Nanobody design against a winged helix-turn-helix protein

The target is a winged helix-turn-helix domain-containing protein from Bacilli, possibly just one domain of it: SKEYKLLVFLMEHPNRVWNKEELFESVWGFDALDTEVSTVFVHIKRIREKLKKANLSDSPIETLWGSGYRFNR

The starting nanobody, numbered sequentially along its chain: QVQLVESGGGSVQAGGSLRLSCAASGVTGSIYEMGWFRQAPGKQREFVAAIIVSDGSTYYADSVKGRFTITRDNAKNTMYLQMDSLKPEDTAVYYCNAVARESRRYADDYWGQGTQVTVSS

Computed backbone of the complex, before any changes:
């Protein structure tokens, strides 16, 4: 799923800042022709919700000032 | 802790307009993003619009582009969604969302309780 692929992509590049467009292009690839960059917002929030349900007190995926995302190791 | 309260929902005929407001209170840190999501019965919650606090950039779902406008009033910690040319398929509970950094190490999502929007044909 794109949700799983997004999480894995972020985990494979720890501590690097990505903007929404970069994540969209990197994870959706050709599938980007059938969807829109705003889907990144939805997928990030879904990942965070699932991580909270698994009893993680802090999500390892940080939203940064200036509209970026980072996986913190 | 951040609390989000939506208002402005209601019933309207197709082609009409509504303006939703989301007031943030209890903010002790920084709000990074604000946005609107919606959920119709039997469906997953879906993205509607977002605004990035740092530079004012906006994002819209394709289904609402050209009809909905998100704005934010920094002075009042309030975000608005102007909804024009409403369609029956816009019927849903609309949720305000904020990404905010409080006393927690990382910024996190906060959600309002939702406001009902009903568009009759």
């Amino acid at each position: 799923s794109k949700e799983y692929k997004l999480l894995v992509f972020l985990m494979e590049h720890p501590n690097r800042v990505w903007n929404k467009e970069e994540l969209f292009e990197s994870v959706w690839g050709f599938d980007a022709l059938d969807t829109e960059v705003s889907t990144v917002f939805v997928h990030i929030k879904r990942i965070r919700e699932k991580l909270k349900k698994a009893n993680l007190s802090d999500s390892p995926i940080e939203t940064l000032w200036g509209s970026g995302y980072r996986f913190n190791r | 802790q951040v609390q989000l309260v939506e208002s402005g929902g209601g019933s309207v005929q197709a082609g009409g307009s509504l303006r939703l407001s989301c007031a943030a209170s209890g903010v002790t840190g920084s709000i990074y993003e604000m946005g609107w999501f919606r959920q119709a019965p039997g469906k997953q919650r879906e993205f509607v619009a977002a605004i990035i606090v740092s530079d004012g950039s906006t994002y819209y779902a394709d289904s609402v582009k050209g009809r909905f406008t998100i704005t934010r009033d920094n002075a009042k910690n309030t975000m608005y969604l102007q909804m024009d040319s409403l369609k029956p398929e816009d019927t849903a509970v609309y949720y305000c969302n904020a990404v905010a950094r409080e006393s927690r190490r990382y910024a996190d999502d906060y959600w309002g309780q939702g406001t009902q929007v009903t568009v009759s044909s």

All structures and binding effects here are model predictions, and experiments might show otherwise.

Problem: In trial 1, what does N97I do to the starting design, the first baseline?

Solution: It scores far below the baseline. The binder's N97, in CDR3, packs against and hydrogen-bonds to target K45. Isoleucine cannot make that bond, a likely reason the variant has no reliable pose.

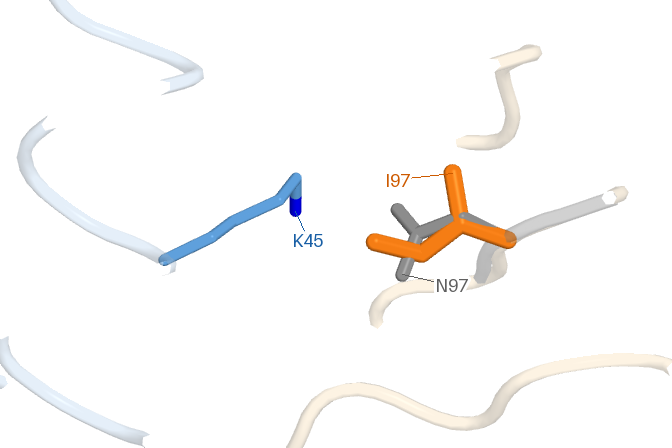
N97I by target K45, overlaid on the baseline pose, with the old side chain gray, the new one orange and target residues blue. Each close-up shows one of several predicted models, with close polar atoms joined by dashes; the text counts only contacts that most of the models share.

Problem: How does Y32W/Y59Q/Y106W fare in trial 2?

Solution: It comes out far behind in the prediction. The binder's Y32 (CDR1) rests on target T63, L64 and W65. Its Y59 (CDR2) lies against target K20, V37 and F41 and hydrogen-bonds to E21, while its Y106 (CDR3) covers target D58, S59, E62 and N72. The variant's placement is uncertain, and no single swap can be blamed.

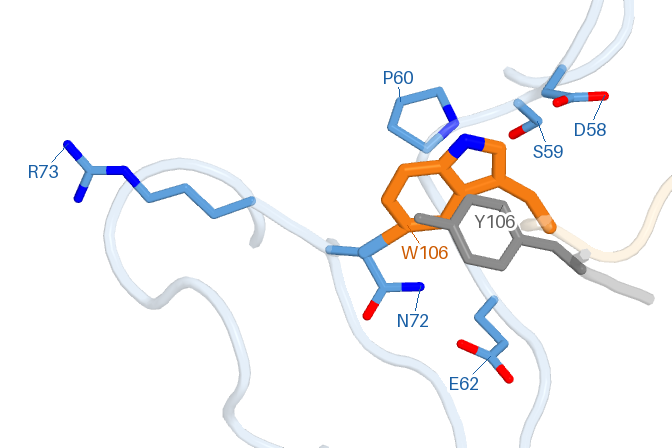
Y106W near target D58, S59, E62 and N72.

Problem: What follows from V99L in trial 3?

Solution: The swap is predicted to weaken binding greatly. The binder's V99, in CDR3, sits against T63 on a target strand. Leucine is also nonpolar but longer, so the loss of a dependable pose suggests a tight fit here.

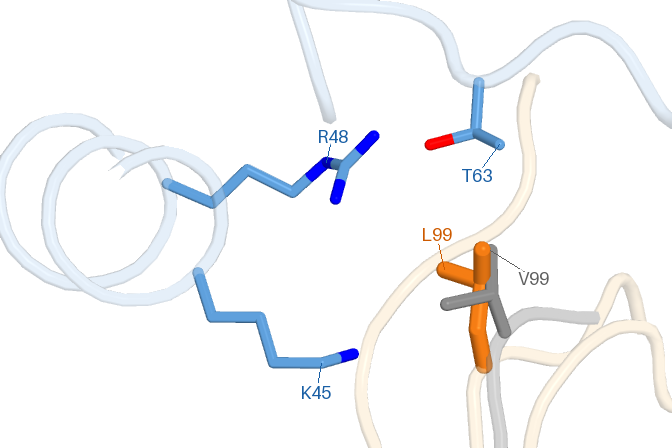
V99L near target K45, R48 and T63.

Problem: Where does trial 4, E33D/I52T/D108R, land?

Solution: Far below the baseline, with no trustworthy pose. The binder's E33 (CDR1) pairs with target K20, its I52 (CDR2) touches target F41 and S67, and its D108 (CDR3) pairs with target K52. A shorter acid, a more polar contact or a reversed charge could each be responsible.

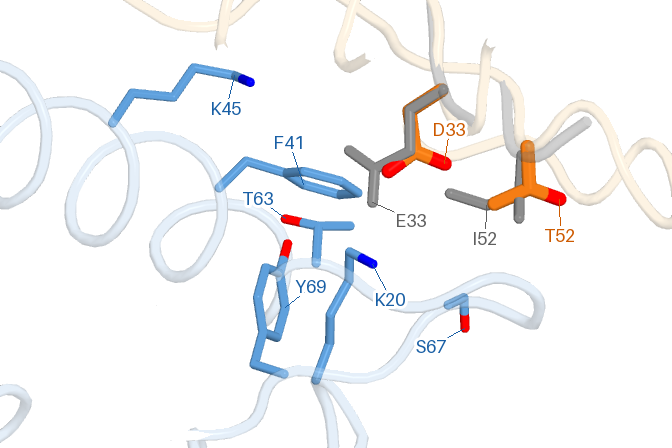
E33D/I52T overlaid on the baseline pose, near target K20, F41 and S67.

Problem: What is the effect of A50P in trial 5?

Solution: It is predicted to destabilize the complex severely. The binder's A50, in CDR2, meets F41 on a target helix. Proline restricts the backbone and lacks an amide hydrogen, so it may distort the binder's strand, though the pose is too uncertain to tell.

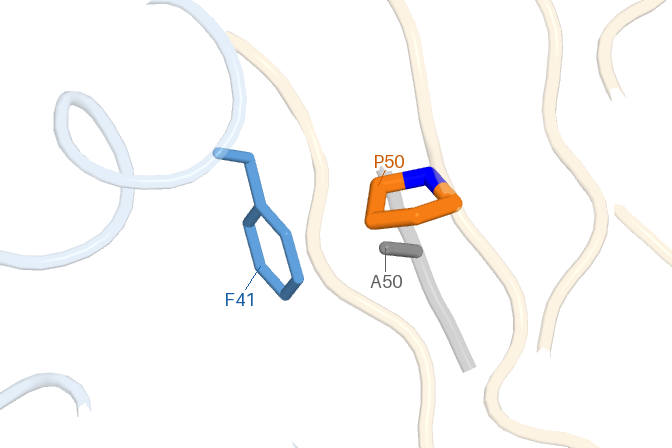
A50P beside target F41.

Problem: How does I52T/Y59I/R105N compare in trial 6?

Solution: It scores below the baseline. The binder's I52 and Y59 both touch target F41, whereas its R105 (CDR3) only grazes target D58. Smaller side chains may cover F41 less well, but the swaps come together and yield no clear pose.

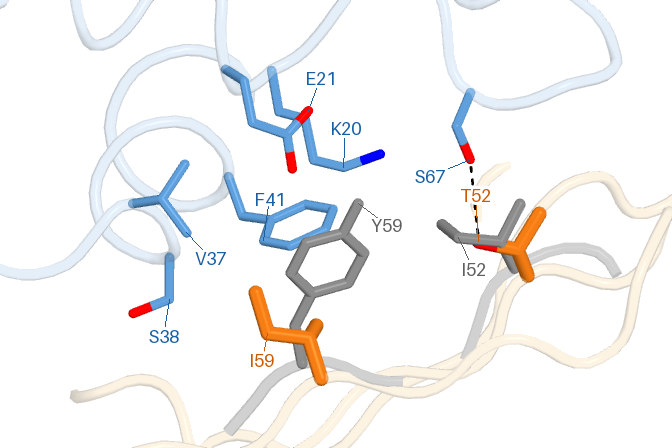
Y59I/I52T near target K20, E21, V37 and F41.

Problem: What happens with Y32F/V99A/D108Y in trial 7?

Solution: The set is predicted to be very harmful. The binder keeps a ring at position 32, shrinks the side chain facing target T63 and gives up the acid paired with target K52. Without a settled pose, these effects cannot be separated.

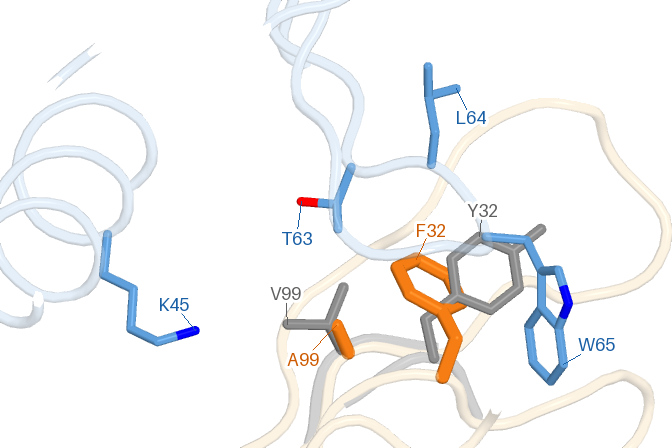
Y32F/V99A overlaid on the baseline pose, near target T63, L64 and W65.

Problem: What does trial 8 show for Y32K/S54D/N97D?

Solution: The variant falls far behind in the prediction. The binder's Y32 and S54 (CDR2) both touch target W65, and charges may suit that ring poorly. An acid at binder position 97 could in principle pair with target K45, but no credible pose emerges to show it.

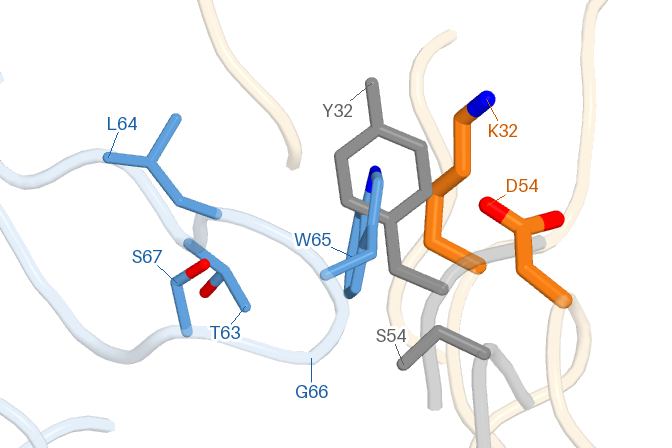
Y32K/S54D near target T63, L64 and W65.

Problem: How does Y32N/E33S/Y106T score in trial 9?

Solution: Far below the baseline. Small polar residues replace the binder's rings against target W65 and E62, along with its acid facing target K20. The pose is unreliable, leaving each swap's share unknown.

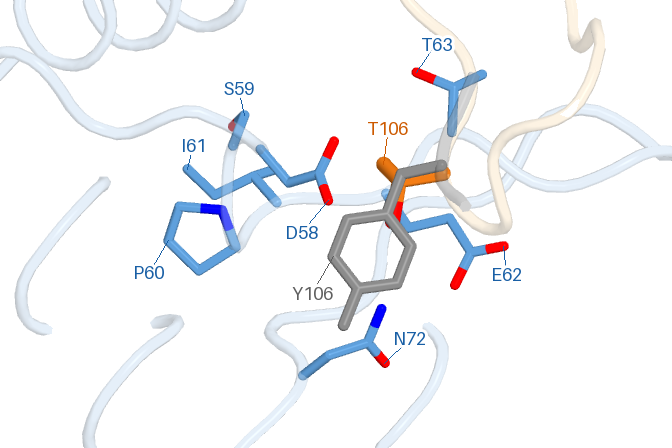
Y106T overlaid on the baseline pose, near target D58, S59, E62 and N72.

Problem: What comes of N97E/R104N/D109L in trial 10?

Solution: Predicted binding weakens sharply, and no firm pose remains. In CDR3, the binder's R104 forms a salt bridge with target D58 and hydrogen-bonds to the S57 backbone, while its D109 bridges to target K45 and R48. Both charges go, and a new acid at position 97 apparently does not compensate.

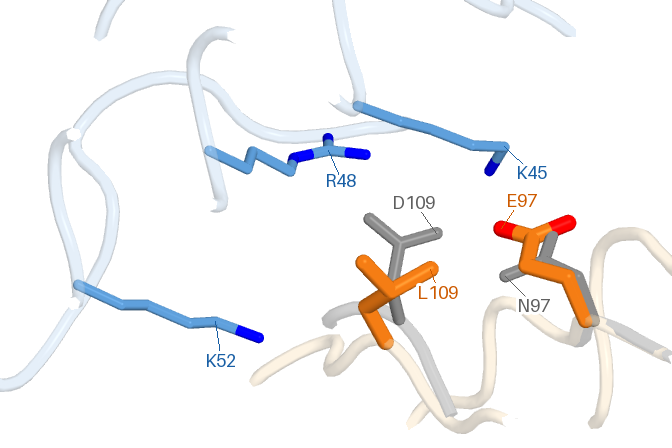
D109L/N97E overlaid on the baseline pose, near target K45, R48 and K52.

Problem: Where does Y32Q/V53Y/D108E stand in trial 11?

Solution: It comes out behind in the prediction. The binder's Y32 and V53 (CDR2) both lean on target W65, and D108E lengthens the acid facing target K52. Reshaping the contact with W65 may be costly, but the doubtful pose leaves the cause open.

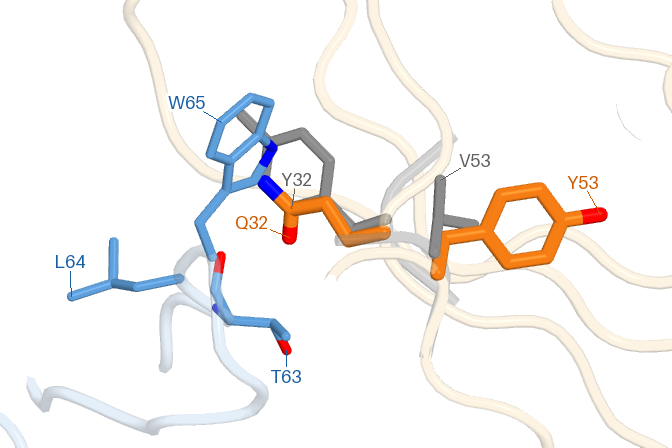
Y32Q/V53Y near target T63, L64 and W65.

Problem: What does R104H change in trial 12?

Solution: It is predicted to be harmless, scoring about level with the baseline, and is not kept. Histidine makes no lasting contact with the target, so the arginine's links to target S57 and D58 appear dispensable.

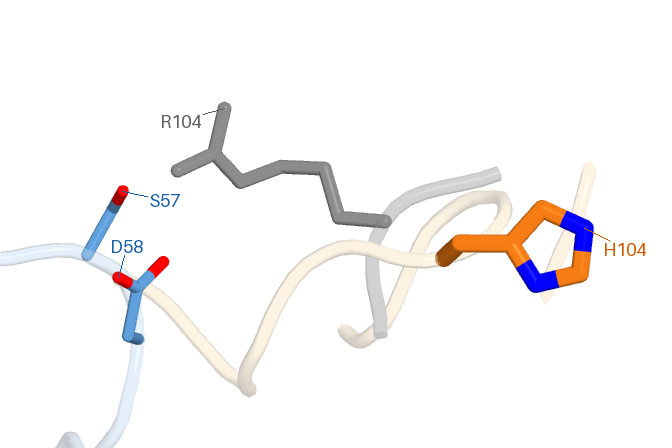
R104H near target S57 and D58.

Problem: How does I31G fare in trial 13?

Solution: It scores far below the baseline and has no dependable pose. The binder's I31, in CDR1, only brushes target W65, so contacts do not explain this. Glycine may loosen the loop that holds Y32.

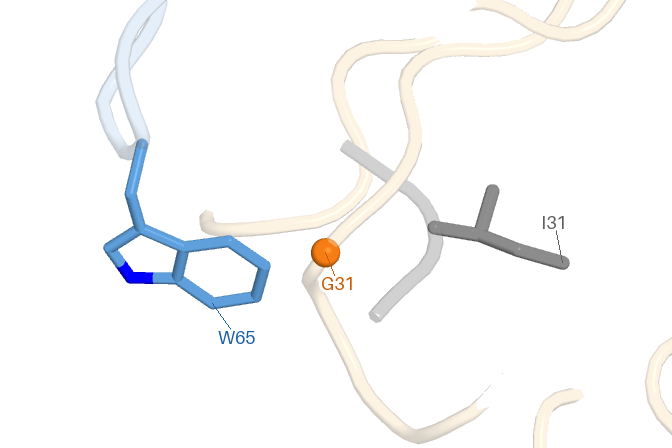
I31G overlaid on the baseline pose, beside target W65.

Problem: What does A50Y do in trial 14?

Solution: It is predicted to strengthen binding greatly and becomes the baseline. Alanine touches only target F41, whereas tyrosine also packs against target K45 and hydrogen-bonds to it. A ring with a polar tip seems well suited to this aromatic and lysine pair.

Elsewhere, the binder's D108 gains a salt bridge to target R48. Its E33, Q44 and F47 lose their contacts with target K20, R46 and F41, respectively.

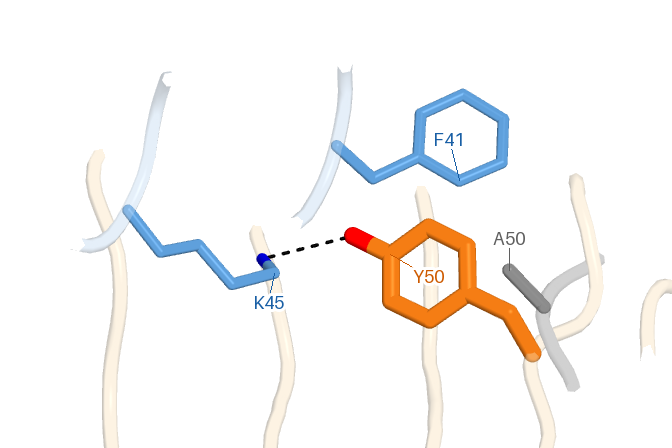
A50Y beside target F41 and K45.

Problem: What is the result of Y32N alone, in trial 15?

Solution: It scores far below the new baseline. Asparagine hydrogen-bonds to the backbone of target T63 but gives up the ring's packing on T63, L64 and W65. The binder's I52, V53 and Y59 also slip off target F41, W65 and V37, although its F37 gains contact with target V42 and its Q44 with target R46. The tyrosine probably helps seat the neighboring loop as well as its own.

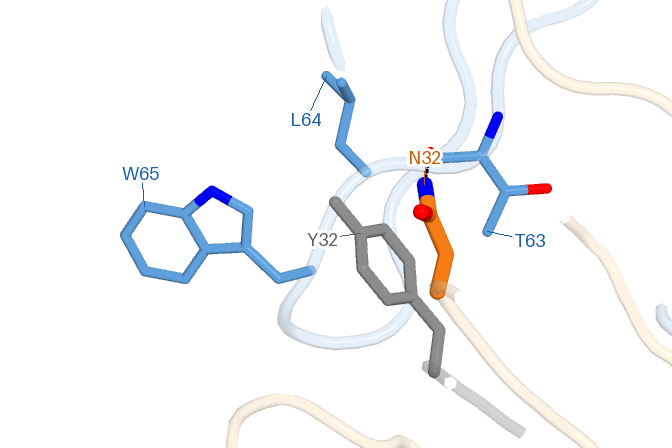
Y32N near target T63, L64 and W65.

Problem: How does D109A turn out in trial 16?

Solution: It is predicted to be very harmful. Alanine cannot make the binder's salt bridges to target K45 and R48, and no reliable pose remains. This positive patch on the helix appears to need its acidic partner.

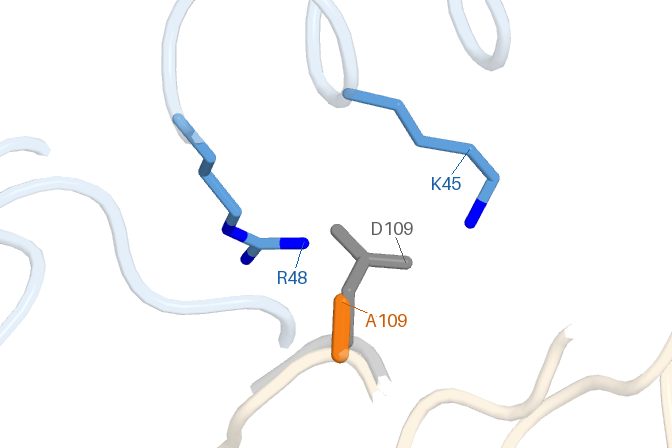
D109A overlaid on the baseline pose, near target K45 and R48.

Problem: What does I52Y/Y106N/A107G bring in trial 17?

Solution: It comes out ahead in the prediction and becomes the baseline. The binder's Y52 keeps contact with target F41 and adds K20 and S67. Its N106 stays on target E62 but leaves N72. In CDR3, A107 simply rests on target T63, whereas G107 hydrogen-bonds through its backbone to target R48 and the T63 backbone, perhaps because glycine allows a closer approach. The binder's F47 regains target F41 as its Y59 loses it. No swap can take sole credit.

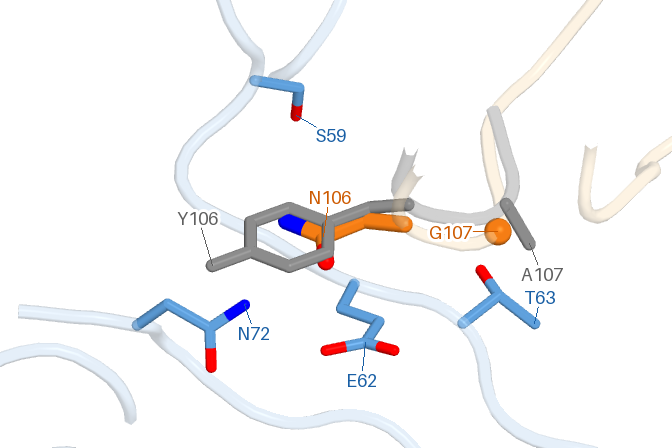
Y106N/A107G near target S59, E62, T63 and N72.

The best design carries A50Y/I52Y/Y106N/A107G and scores far above the start, with a confidently predicted interface: QVQLVESGGGSVQAGGSLRLSCAASGVTGSIYEMGWFRQAPGKQREFVAYIYVSDGSTYYADSVKGRFTITRDNAKNTMYLQMDSLKPEDTAVYYCNAVARESRRNGDDYWGQGTQVTVSS

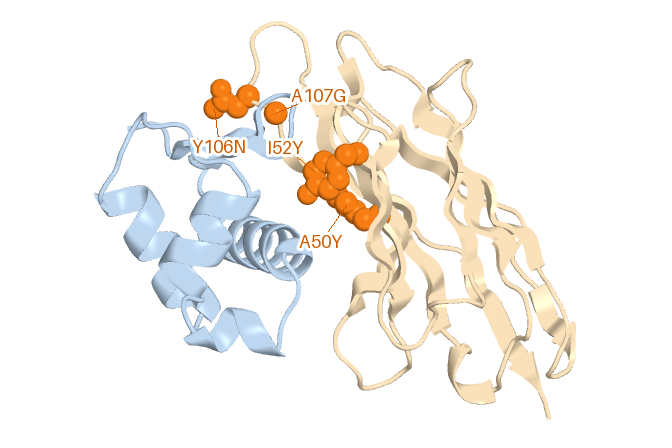
The whole final complex, with the target pale blue, the binder pale orange and side chains that differ from the start as orange spheres.

Against this target, the predictions favor aromatic side chains around its F41, with tyrosine at binder position 50 also bonding to target K45. The target's positive K45, R48 and K52 suit the binder's polar N97 and acidic D108 and D109. Its T63 to W65 stretch suits the binder's Y32 ring and compact V99. The binder's Y52, N106 and G107 are favored as a set, while its R104 appears optional.

The predictions argue against removing the charge at binder position 109 or the ring at 32, and against isoleucine at 97, leucine at 99, proline at 50 or glycine at 31.